Interviewer: The site on this target, a bacterial MaoC-like acyl dehydratase, mixes acidic and basic side chains with prolines, a tryptophan and exposed backbone. How can an antibody Fv cover the nonpolar patches while satisfying the charges between them?

The target is MEIGEVLPEFTCPPVTRTQLALFAGASGDHNPIHVDEDAAKASGLPGAIIHGMLSMAVLGQLVTGWVPQKNLRSFATRFAAMNYPGDAIICRGKVVGKCQEGGENLVDLELEAWNSRGEKTLAGSARVMLS

The starting Fv is VH: EVQLVESGGGLIQPGGSLRLSCVVSGFTIRNNYMSWIRQAPGKGLEWVSVILHYDYTVYADSVKGRFTISRDSSQNTLYLQMNSLRAEDTAVYYCARDRSYLDAWGQGTLVTVSS VL: DIQMTQSPSPLSASVGDRVTITCQASQDIDKYLNWYQQKPGKAPKLLIHDSTTLAAGVPSRFSGSGSGTDFTFTISSLQPEDIATYYCQQNLIYPRTFGGGTKVEIK

Predicted structure:
Amino acid sequence: MEIGEVLPEFTCPPVTRTQLALFAGASGDHNPIHVDEDAAKASGLPGAIIHGMLSMAVLGQLVTGWVPQKNLRSFATRFAAMNYPGDAIICRGKVVGKCQEGGENLVDLELEAWNSRGEKTLAGSARVMLS
Amino acid sequence: EVQLVESGGGLIQPGGSLRLSCVVSGFTIRNNYMSWIRQAPGKGLEWVSVILHYDYTVYADSVKGRFTISRDSSQNTLYLQMNSLRAEDTAVYYCARDRSYLDAWGQGTLVTVSS
Amino acid sequence: DIQMTQSPSPLSASVGDRVTITCQASQDIDKYLNWYQQKPGKAPKLLIHDSTTLAAGVPSRFSGSGSGTDFTFTISSLQPEDIATYYCQQNLIYPRTFGGGTKVEIK
């Protein structure tokens, strides 16, 4: 892997309201802005929005689709914009650093997620071990 | 060596159907996004469709509902089923390996839709 | 959809000239812009991806720059084998969209 090399793009199909309801149950995040259009609009949003944790999990699949999960040493994200039901989530990554520690070859990644309208929704980083 | 070879083009009347094939060697289509791109005679390039992970598909609006992209990973072959063909579908059709950029292209197959 | 506007089209230049082609996106596409070369009767060939990155085996006389909405493709010294049509393409979102192309000819 060379600095500047890009990972294969990962595109998650549009997130459905059923998936949001299931995620709300599993995560314990029952905030109605994720499942109830009227509640989201009453809160000043254009409609229901996708859980930030679900979007983060989707971005993580870019990395775990590339390397085994056991090789993932760190993963961090910052939320930048909202995703809505019906948005695809487009995940991209690039190698921005590499080093050796304790006999392990480590690679640092810059990660991004984008919605179907071309807005960056997540910015992130990861460190992975490559054997 | 990476090779993509399209076939199945020809002359067809409006309203007809045609299936294009793209036989791939040098890489496995199962592990790659694959796209169809077309070019009308004397015109520019137009993206048509892509098949993604888990066979999720995306189409240009001009072909949505009429064209179906698919693949047979055991034959390492990409397909484009074209139904309800129109004169404006006349083009050379290319298959390509899609890695967020189209880094390998076939030679194209001509589809002519004319009375 | 994101529209891509290329200029000039066509372009005539002499061997050895610096050739510049521009591409403008209808919205911010960050760095997600590719350049392709298509010679007459041939399939397109990727030259540059992500605005600035040369594809493997592409001569160093080709370069790209820009981000956001304004992008530039440059041939530092035009060679006879560079006679082709050049296309930009955004890959930020679906549908992927191409510029109208710039045909480069020798004077």
């Amino acid at each position: 892997m060379e600095i500047g090399e890009v990972l294969p793009e990962f595109t998650c199909p549009p997130v459905t309201r059923t998936q949001l309801a299931l995620f709300a149950g599993a995560s314990g995040d029952h905030n109605p802005i994720h499942v109830d259009e009227d509640a989201a609009k009453a809160s000043g949003l254009p409609g229901a929005i996708i859980h930030g944790m679900l979007s983060m999990a989707v971005l993580g699949q870019l990395v775990t689709g590339w390397v085994p999960q056991k090789n993932l040493r760190s993963f961090a994200t910052r939320f930048a914009a909202m995703n809505y039901p019906g948005d695809a989530i487009i995940c991209r990554g690039k190698v921005v650093g590499k080093c050796q520690e304790g006999g392990e070859n480590l690679v640092d990644l810059e990660l991004e997620a984008w919605n179907s309208r071309g807005e960056k929704t997540l910015a992130g980083s990861a460190r992975v071990m490559l054997s | 060596e990476v090779q993509l070879v399209e076939s199945g083009g020809g002359l067809i009347q409006p309203g007809g159907s045609l299936r294009l094939s793209c036989v791939v060697s040098g890489f496995t289509i199962r592990n790659n996004y694959m796209s169809w791109i077309r070019q009308a005679p004397g015109k520019g390039l137009e993206w048509v469709s892509v098949i993604l992970h888990y066979d999720y598909t995306v189409y240009a609006d001009s072909v949505k509902g009429r064209f179906t992209i698919s693949r047979d990973s055991s034959q390492n072959t990409l397909y484009l089923q074209m139904n309800s063909l129109r004169a404006e579908d006349t083009a050379v059709y290319y298959c390509a390996r899609d890695r967020s950029y189209l880094d390998a292209w076939g030679q194209g197959t001509l589809v002519t839709v004319s009375s | 959809d994101i529209q891509m506007t290329q200029s000039p089209s066509p372009l005539s230049a002499s061997v050895g000239d610096r050739v510049t082609i521009t591409c403008q996106a209808s919205q911010d596409i960050d760095k997600y812009l590719n350049w392709y070369q298509q010679k007459p009767g041939k399939a397109p060939k990727l030259l540059i991806h992500d605005s600035t990155t040369l594809a493997a085996g592409v001569p160093s006389r080709f370069s790209g720059s820009g981000s956001g909405t304004d992008f530039t493709f440059t041939i530092s010294s035009l060679q006879p084998e560079d006679i082709a049509t050049y296309y930009c393409q955004q890959n930020l979102i679906y549908p992927r969209t191409f510029g109208g192309g710039t045909k480069v000819e020798i004077k």

Designer: Every structure and binding outcome here comes from prediction, with nothing measured. Numbering runs sequentially along each chain, and each trial modifies the baseline, the best design so far.

Interviewer: What comes of heavy Y56L with light D50N and L92A?

Designer: Predicted affinity falls sharply, and no reliable pose emerges. In the baseline, heavy Tyr56 lies against target Pro13 and Pro14, while light Asp50 only grazes target Val6. Light Leu92 covers target Trp114 and Gly118, which alanine is probably too short to do.

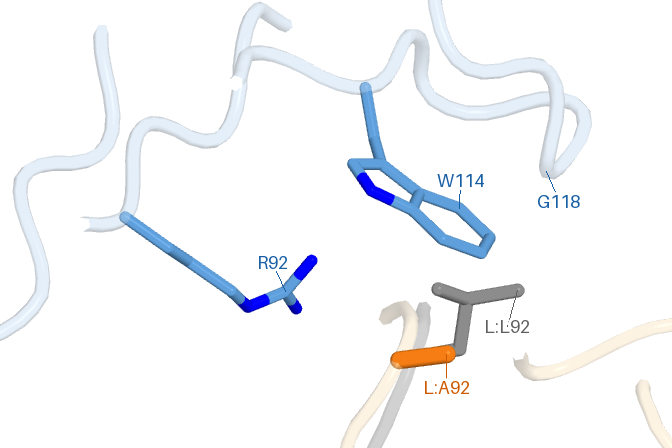
Light L92A near target Arg92, Trp114 and Gly118, with the old side chain gray, the new one orange and target residues blue. Throughout, dashed lines are the polar contacts of just the one model drawn; the text counts only contacts that most of the models share.

Interviewer: And heavy Y56N with light N91E?

Designer: The pair scores far below the baseline, with no dependable placement. Asparagine removes the ring facing the target prolines. Light Asn91 hydrogen-bonds to target Arg92 through its backbone, so glutamate may add a charge without gaining a partner.

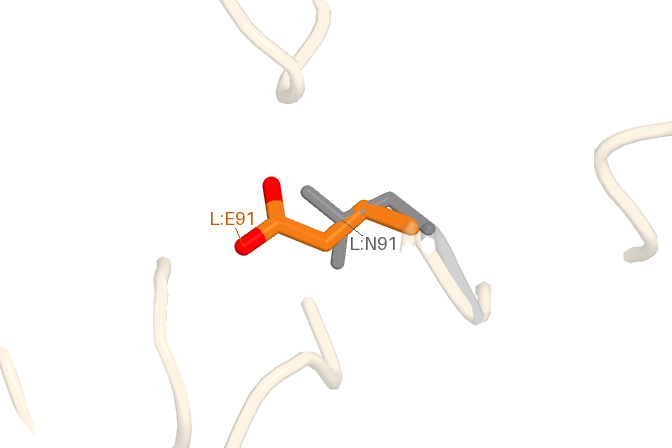
Light N91E laid onto the baseline pose, with no target residue close enough to draw.

Interviewer: What about heavy Y33H, Y56Q and Y101F?

Designer: Predicted affinity is lower, and the pose is uncertain. Heavy Tyr33, in CDR-H1, hydrogen-bonds to the backbone of target Glu9 and Thr11, which a shorter histidine may not reach. Heavy Tyr56 also loses its ring, and heavy Tyr101, beside target Val6, its hydroxyl.

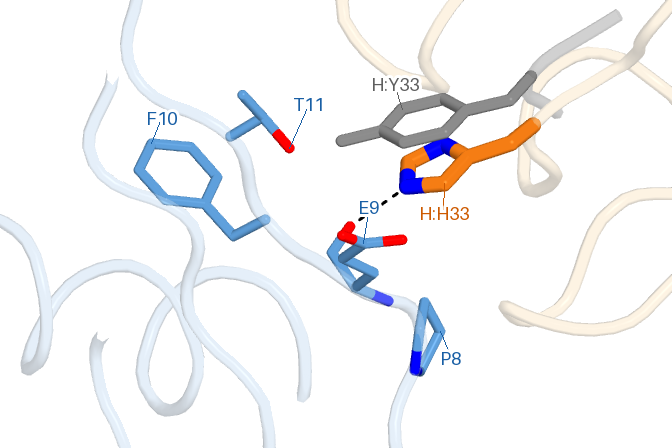
Heavy Y33H beside target Pro8, Glu9, Phe10 and Thr11.

Interviewer: How do light Y32N, L92V and I93M fare?

Designer: They are predicted to be severely damaging, leaving no trustworthy complex. Light Tyr32, in CDR-L1, rests against target Arg92 and Trp114 and hydrogen-bonds to target Glu112. Asparagine is unlikely to do both jobs. Valine shortens light Leu92 over the same tryptophan, while light Ile93 has only glancing contacts to lose.

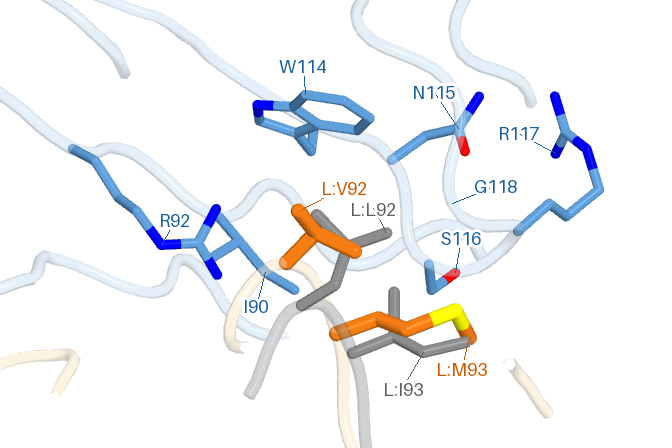
Light I93M and L92V near target Ile90, Arg92 and Trp114 through Gly118.

Interviewer: Suppose light H49M accompanies light N91E.

Designer: Predicted affinity drops steeply, without a settled pose. Light His49, a framework residue, just brushes target Val6. Both variants carrying light Glu91 do badly, which casts suspicion on it, though neither isolates it.

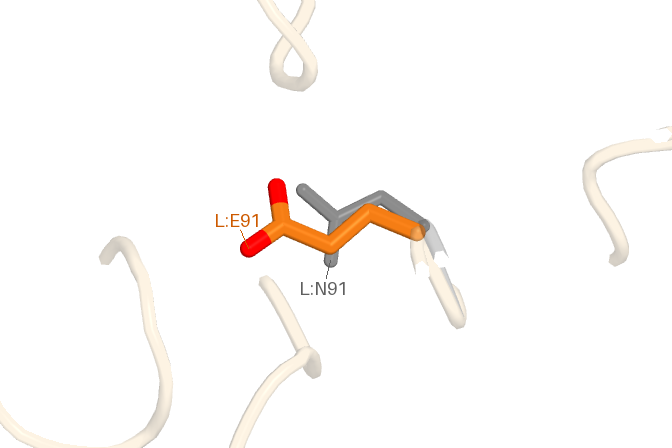
Light N91E, with no target residue within drawing range.

Interviewer: What happens with heavy Y33F and Y56W plus light D30E?

Designer: This scores far below the baseline, and its docking is unresolved. Phenylalanine lacks the hydroxyl that heavy Tyr33 offers the target backbone, and tryptophan may crowd the prolines. Light Asp30 touches target Trp114 near target Glu112, and glutamate keeps that like-charge pairing.

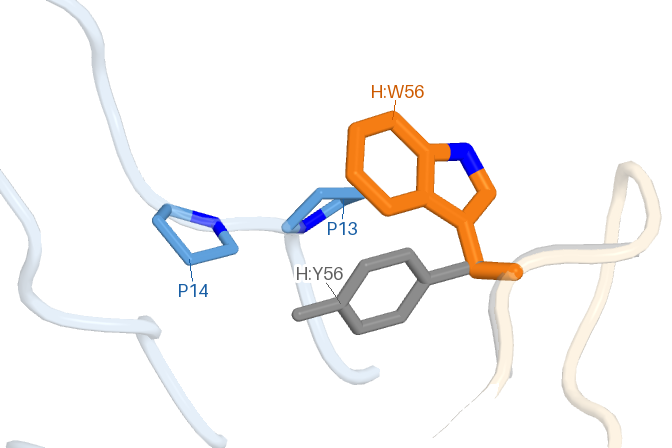
Heavy Y56W laid onto the baseline pose beside target Pro13 and Pro14.

Interviewer: And heavy Y33R and Y56F with light Y32F?

Designer: Predicted affinity is much lower, with no credible pose. Arginine might seem to suit target Glu9, but it gives up heavy Tyr33's flat ring. Both phenylalanines keep their rings, though light Phe32 cannot hydrogen-bond to target Glu112.

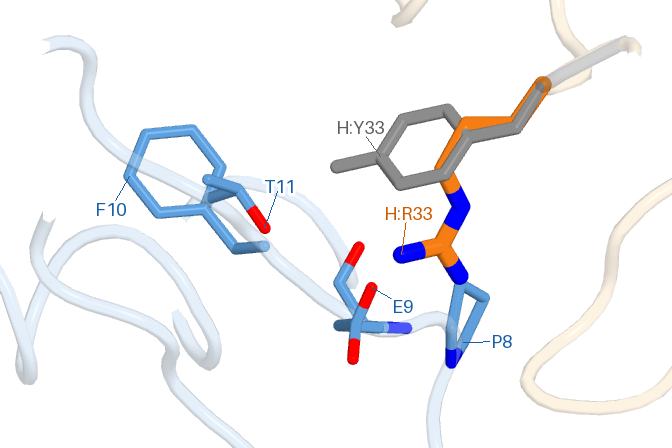
Heavy Y33R overlaid on the baseline pose near target Pro8 through Thr11.

Interviewer: What do heavy Y33K and light L92V do?

Designer: Predicted affinity plunges, and the model cannot place the Fv reliably. Flexible lysine probably substitutes poorly for a ring held against the target backbone, and valine offers target Trp114 less surface than leucine.

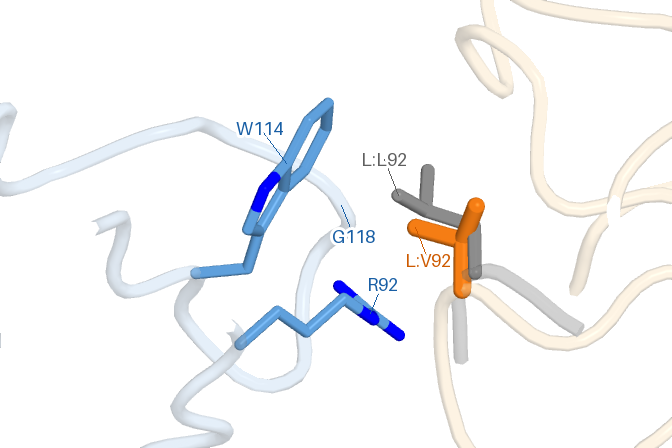
Light L92V near target Arg92, Trp114 and Gly118.

Interviewer: How about heavy Y56Q with light R96F?

Designer: The combination is predicted to be highly damaging, and the pose is undetermined. Phenylalanine removes light Arg96's like-charge pairing with target Arg92, but also its salt bridge to target Glu9. That loss may matter, as may the missing heavy Tyr56 ring.

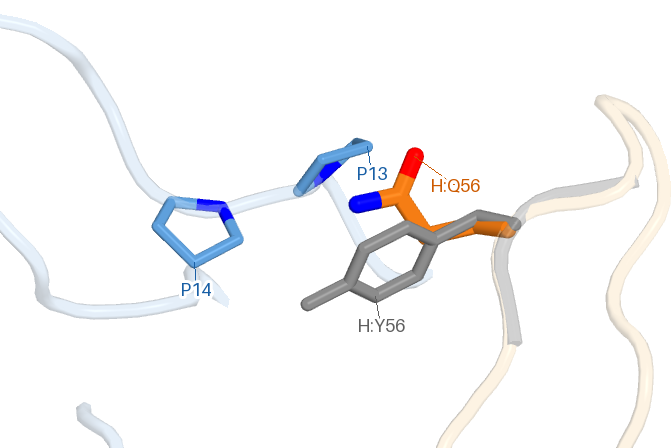
Heavy Y56Q laid onto the baseline pose by target Pro13 and Pro14.

Interviewer: What of heavy S100R and Y101I, in CDR-H3?

Designer: They are predicted to be tolerated, scoring about level, so the baseline stays. Heavy Ser100's hydrogen bond to target Glu9 gives way to arginine lying against target Val6, Glu9 and the like-charged Arg92. Heavy Ile101 only skims Val6. Elsewhere, light Lys31 gains salt bridges to target Glu110 and Glu112, while light Gln27 loses its bond to target Arg117's backbone. Gains and losses may cancel.

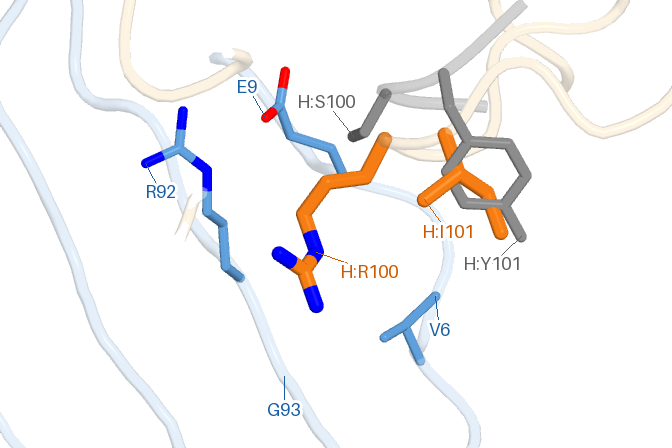
Heavy S100R and Y101I near target Val6, Glu9, Arg92 and Gly93.

Interviewer: And heavy H53T with light K31R?

Designer: Predicted affinity rises, and both substitutions enter the baseline. Like the lysine, light Arg31 sits near positive target Lys94, but it also forms a salt bridge with target Glu112. Heavy Thr53 gives up histidine's contact with target Phe10 and finds no steady replacement. The bridge is a plausible cause, though it is not isolated.

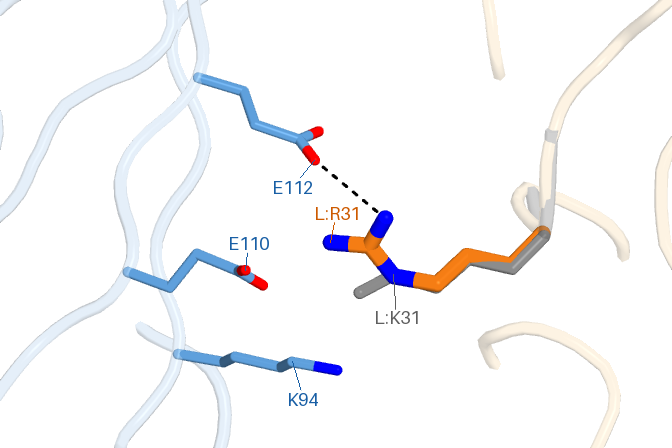
Light K31R near target Lys94, Glu110 and Glu112.

Interviewer: From there, what about heavy Y54W and S100H with light L92Y?

Designer: The variant scores far below the new baseline and lacks a convincing pose. Heavy Tyr54 has no steady contact to lose. Larger rings may fit badly where heavy Ser100 now touches target Glu9, or where light Leu92 meets target Trp114 and Gly118.

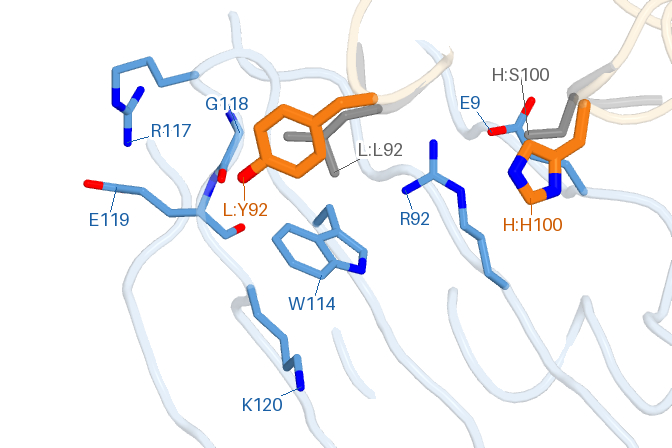
Light L92Y and heavy S100H overlaid on the baseline pose, near target Glu9, Arg92, Trp114 and Arg117 through Lys120.

Interviewer: And heavy S100W with light Y32A and L92D?

Designer: Predicted affinity is far lower, with the placement in doubt. The light substitutions strip nonpolar cover from target Trp114 and remove the tyrosine's bond to target Glu112. Heavy Trp100 may also crowd target Glu9.

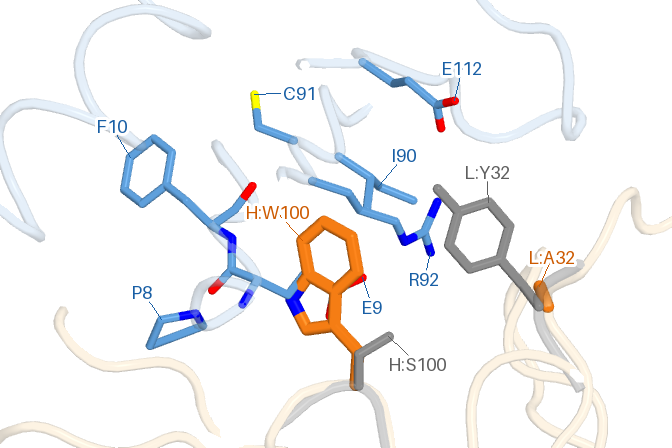
Heavy S100W and light Y32A laid onto the baseline pose, with target residues including Glu9, Arg92 and Glu112.

Interviewer: What follows from heavy L52V, D98L and D103N?

Designer: Predicted affinity rises sharply, and all three carry forward. Heavy Val52 keeps leucine's contact with target Thr11. Heavy Asp98 has no steady partner, whereas Leu98 rests against target Glu9. Heavy position 103 stays out of steady contact. Meanwhile heavy Tyr33 gains target Phe10, and heavy Thr53 touches target Pro13 and hydrogen-bonds to Thr11's backbone. Removing negative charge near Glu9 and letting CDR-H2 settle closer could both help, but the credit cannot be divided.

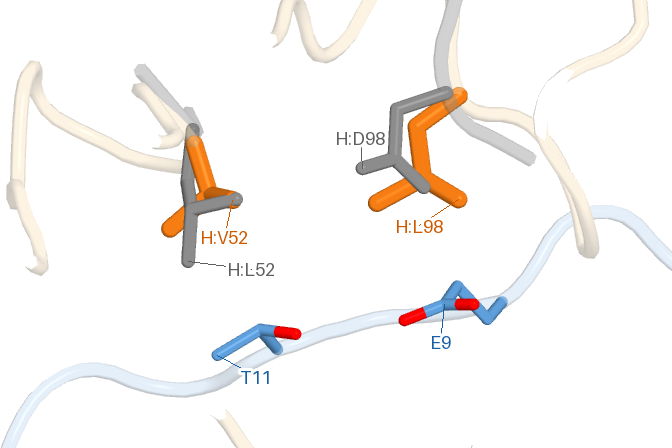
Heavy L52V and D98L near target Glu9 and Thr11.

Interviewer: How do heavy R99H and light R31H compare?

Designer: Predicted affinity is essentially unchanged, and neither is kept. Heavy His99 retains the backbone hydrogen bond to target Glu9 and the contact with Pro8, adding target Val6 and Leu7. Light His31 loses the bridge to target Glu112 but also the repulsion from target Lys94. That bridge therefore seems dispensable in this combination.

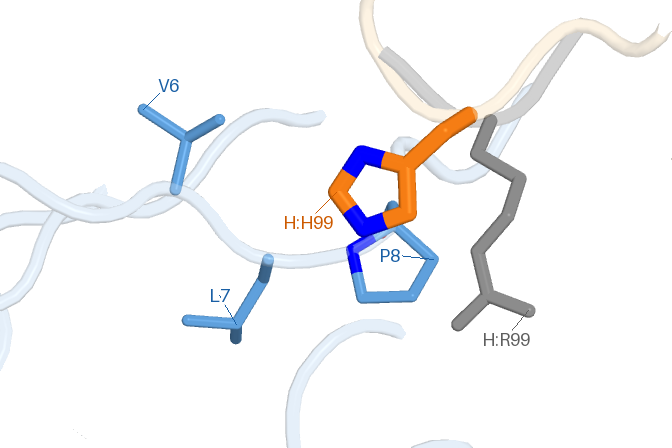
Heavy R99H beside target Val6, Leu7 and Pro8.

Interviewer: What about heavy Y56F and Y101R with light D50T?

Designer: They score below the baseline. Heavy Phe56 still covers the target prolines and adds Ala88. Heavy Arg101 hydrogen-bonds to the backbone of target Val6, which the tyrosine only grazes, while light Thr50 loses its faint touch there. Heavy Arg99 and Ser100 rearrange their bonds to target Glu9, heavy Leu98 loses Glu9, and heavy Thr53 leaves target Pro13. Those shifts may outweigh the gains.

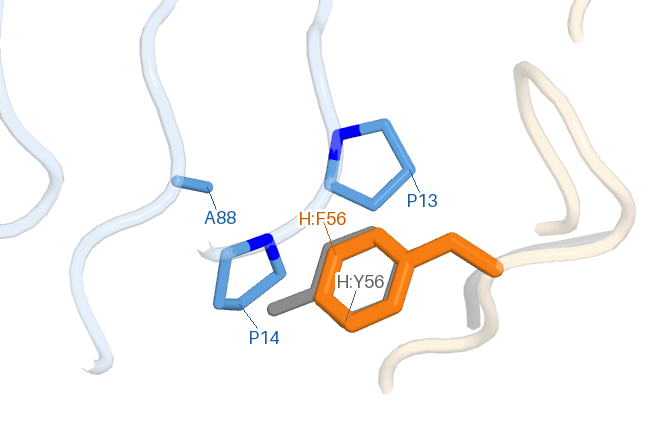
Heavy Y56F near target Pro13, Pro14 and Ala88.

Interviewer: And light Y32S with R96Q?

Designer: Predicted affinity falls a long way, and no firm pose remains. Serine probably cannot reach target Glu112 or cover Arg92 and Trp114, and neutral glutamine cannot form the salt bridge to target Glu9.

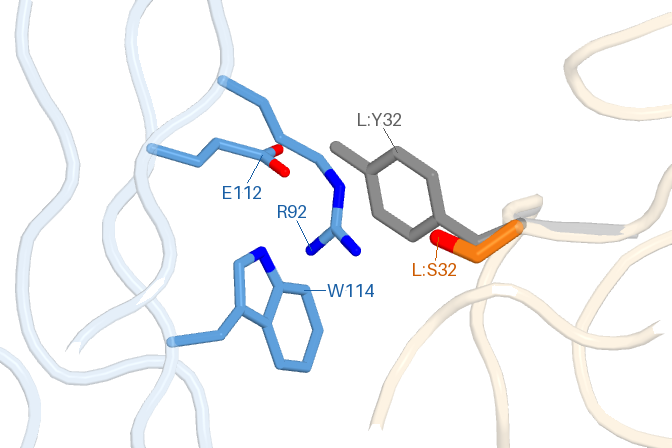
Light Y32S overlaid on the baseline pose near target Arg92, Glu112 and Trp114.

Interviewer: Which design is best overall?

Designer: The one carrying heavy L52V, H53T, D98L and D103N with light K31R. Its predicted affinity is far higher than the start's, and its interface is confidently modelled.

Its sequence is VH: EVQLVESGGGLIQPGGSLRLSCVVSGFTIRNNYMSWIRQAPGKGLEWVSVIVTYDYTVYADSVKGRFTISRDSSQNTLYLQMNSLRAEDTAVYYCARLRSYLNAWGQGTLVTVSS VL: DIQMTQSPSPLSASVGDRVTITCQASQDIDRYLNWYQQKPGKAPKLLIHDSTTLAAGVPSRFSGSGSGTDFTFTISSLQPEDIATYYCQQNLIYPRTFGGGTKVEIK

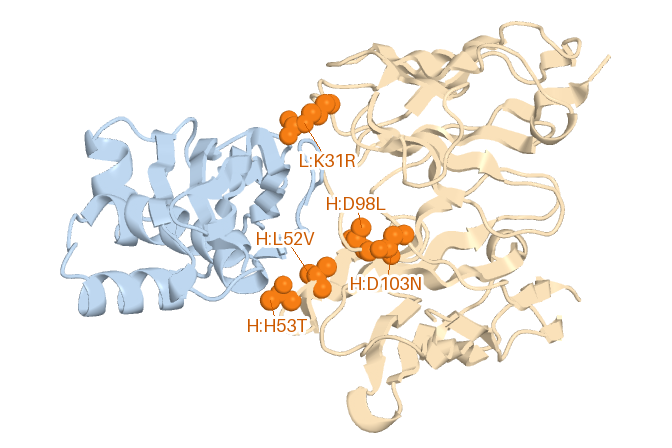
The final complex, with the target pale blue, the binder pale orange and side chains that differ from the start as orange spheres.

Interviewer: So what does this target want from a binder?

Designer: The predictions favor tyrosine at heavy 33, against target Glu9 through Thr11, and at light 32, across target Arg92, Trp114 and Glu112. They favor leucine at light 92 over Trp114 and a ring at heavy 56 over the prolines. Target Glu9 is met by positive light Arg96, a hydrogen bond from light Tyr94 and the backbone of heavy 99. Compact side chains at heavy 52 and 53, uncharged ones at heavy 98 and 103, and arginine at light 31 accompany the gains, while heavy 99 to 101 allow some variation.

Every substitution came in a group, so individual preferences remain inferences. The predictions argue against replacing the tyrosines at heavy 33 and light 32, swapping light Leu92, neutralizing light Arg96, putting glutamate at light 91 or adding a ring at heavy 100.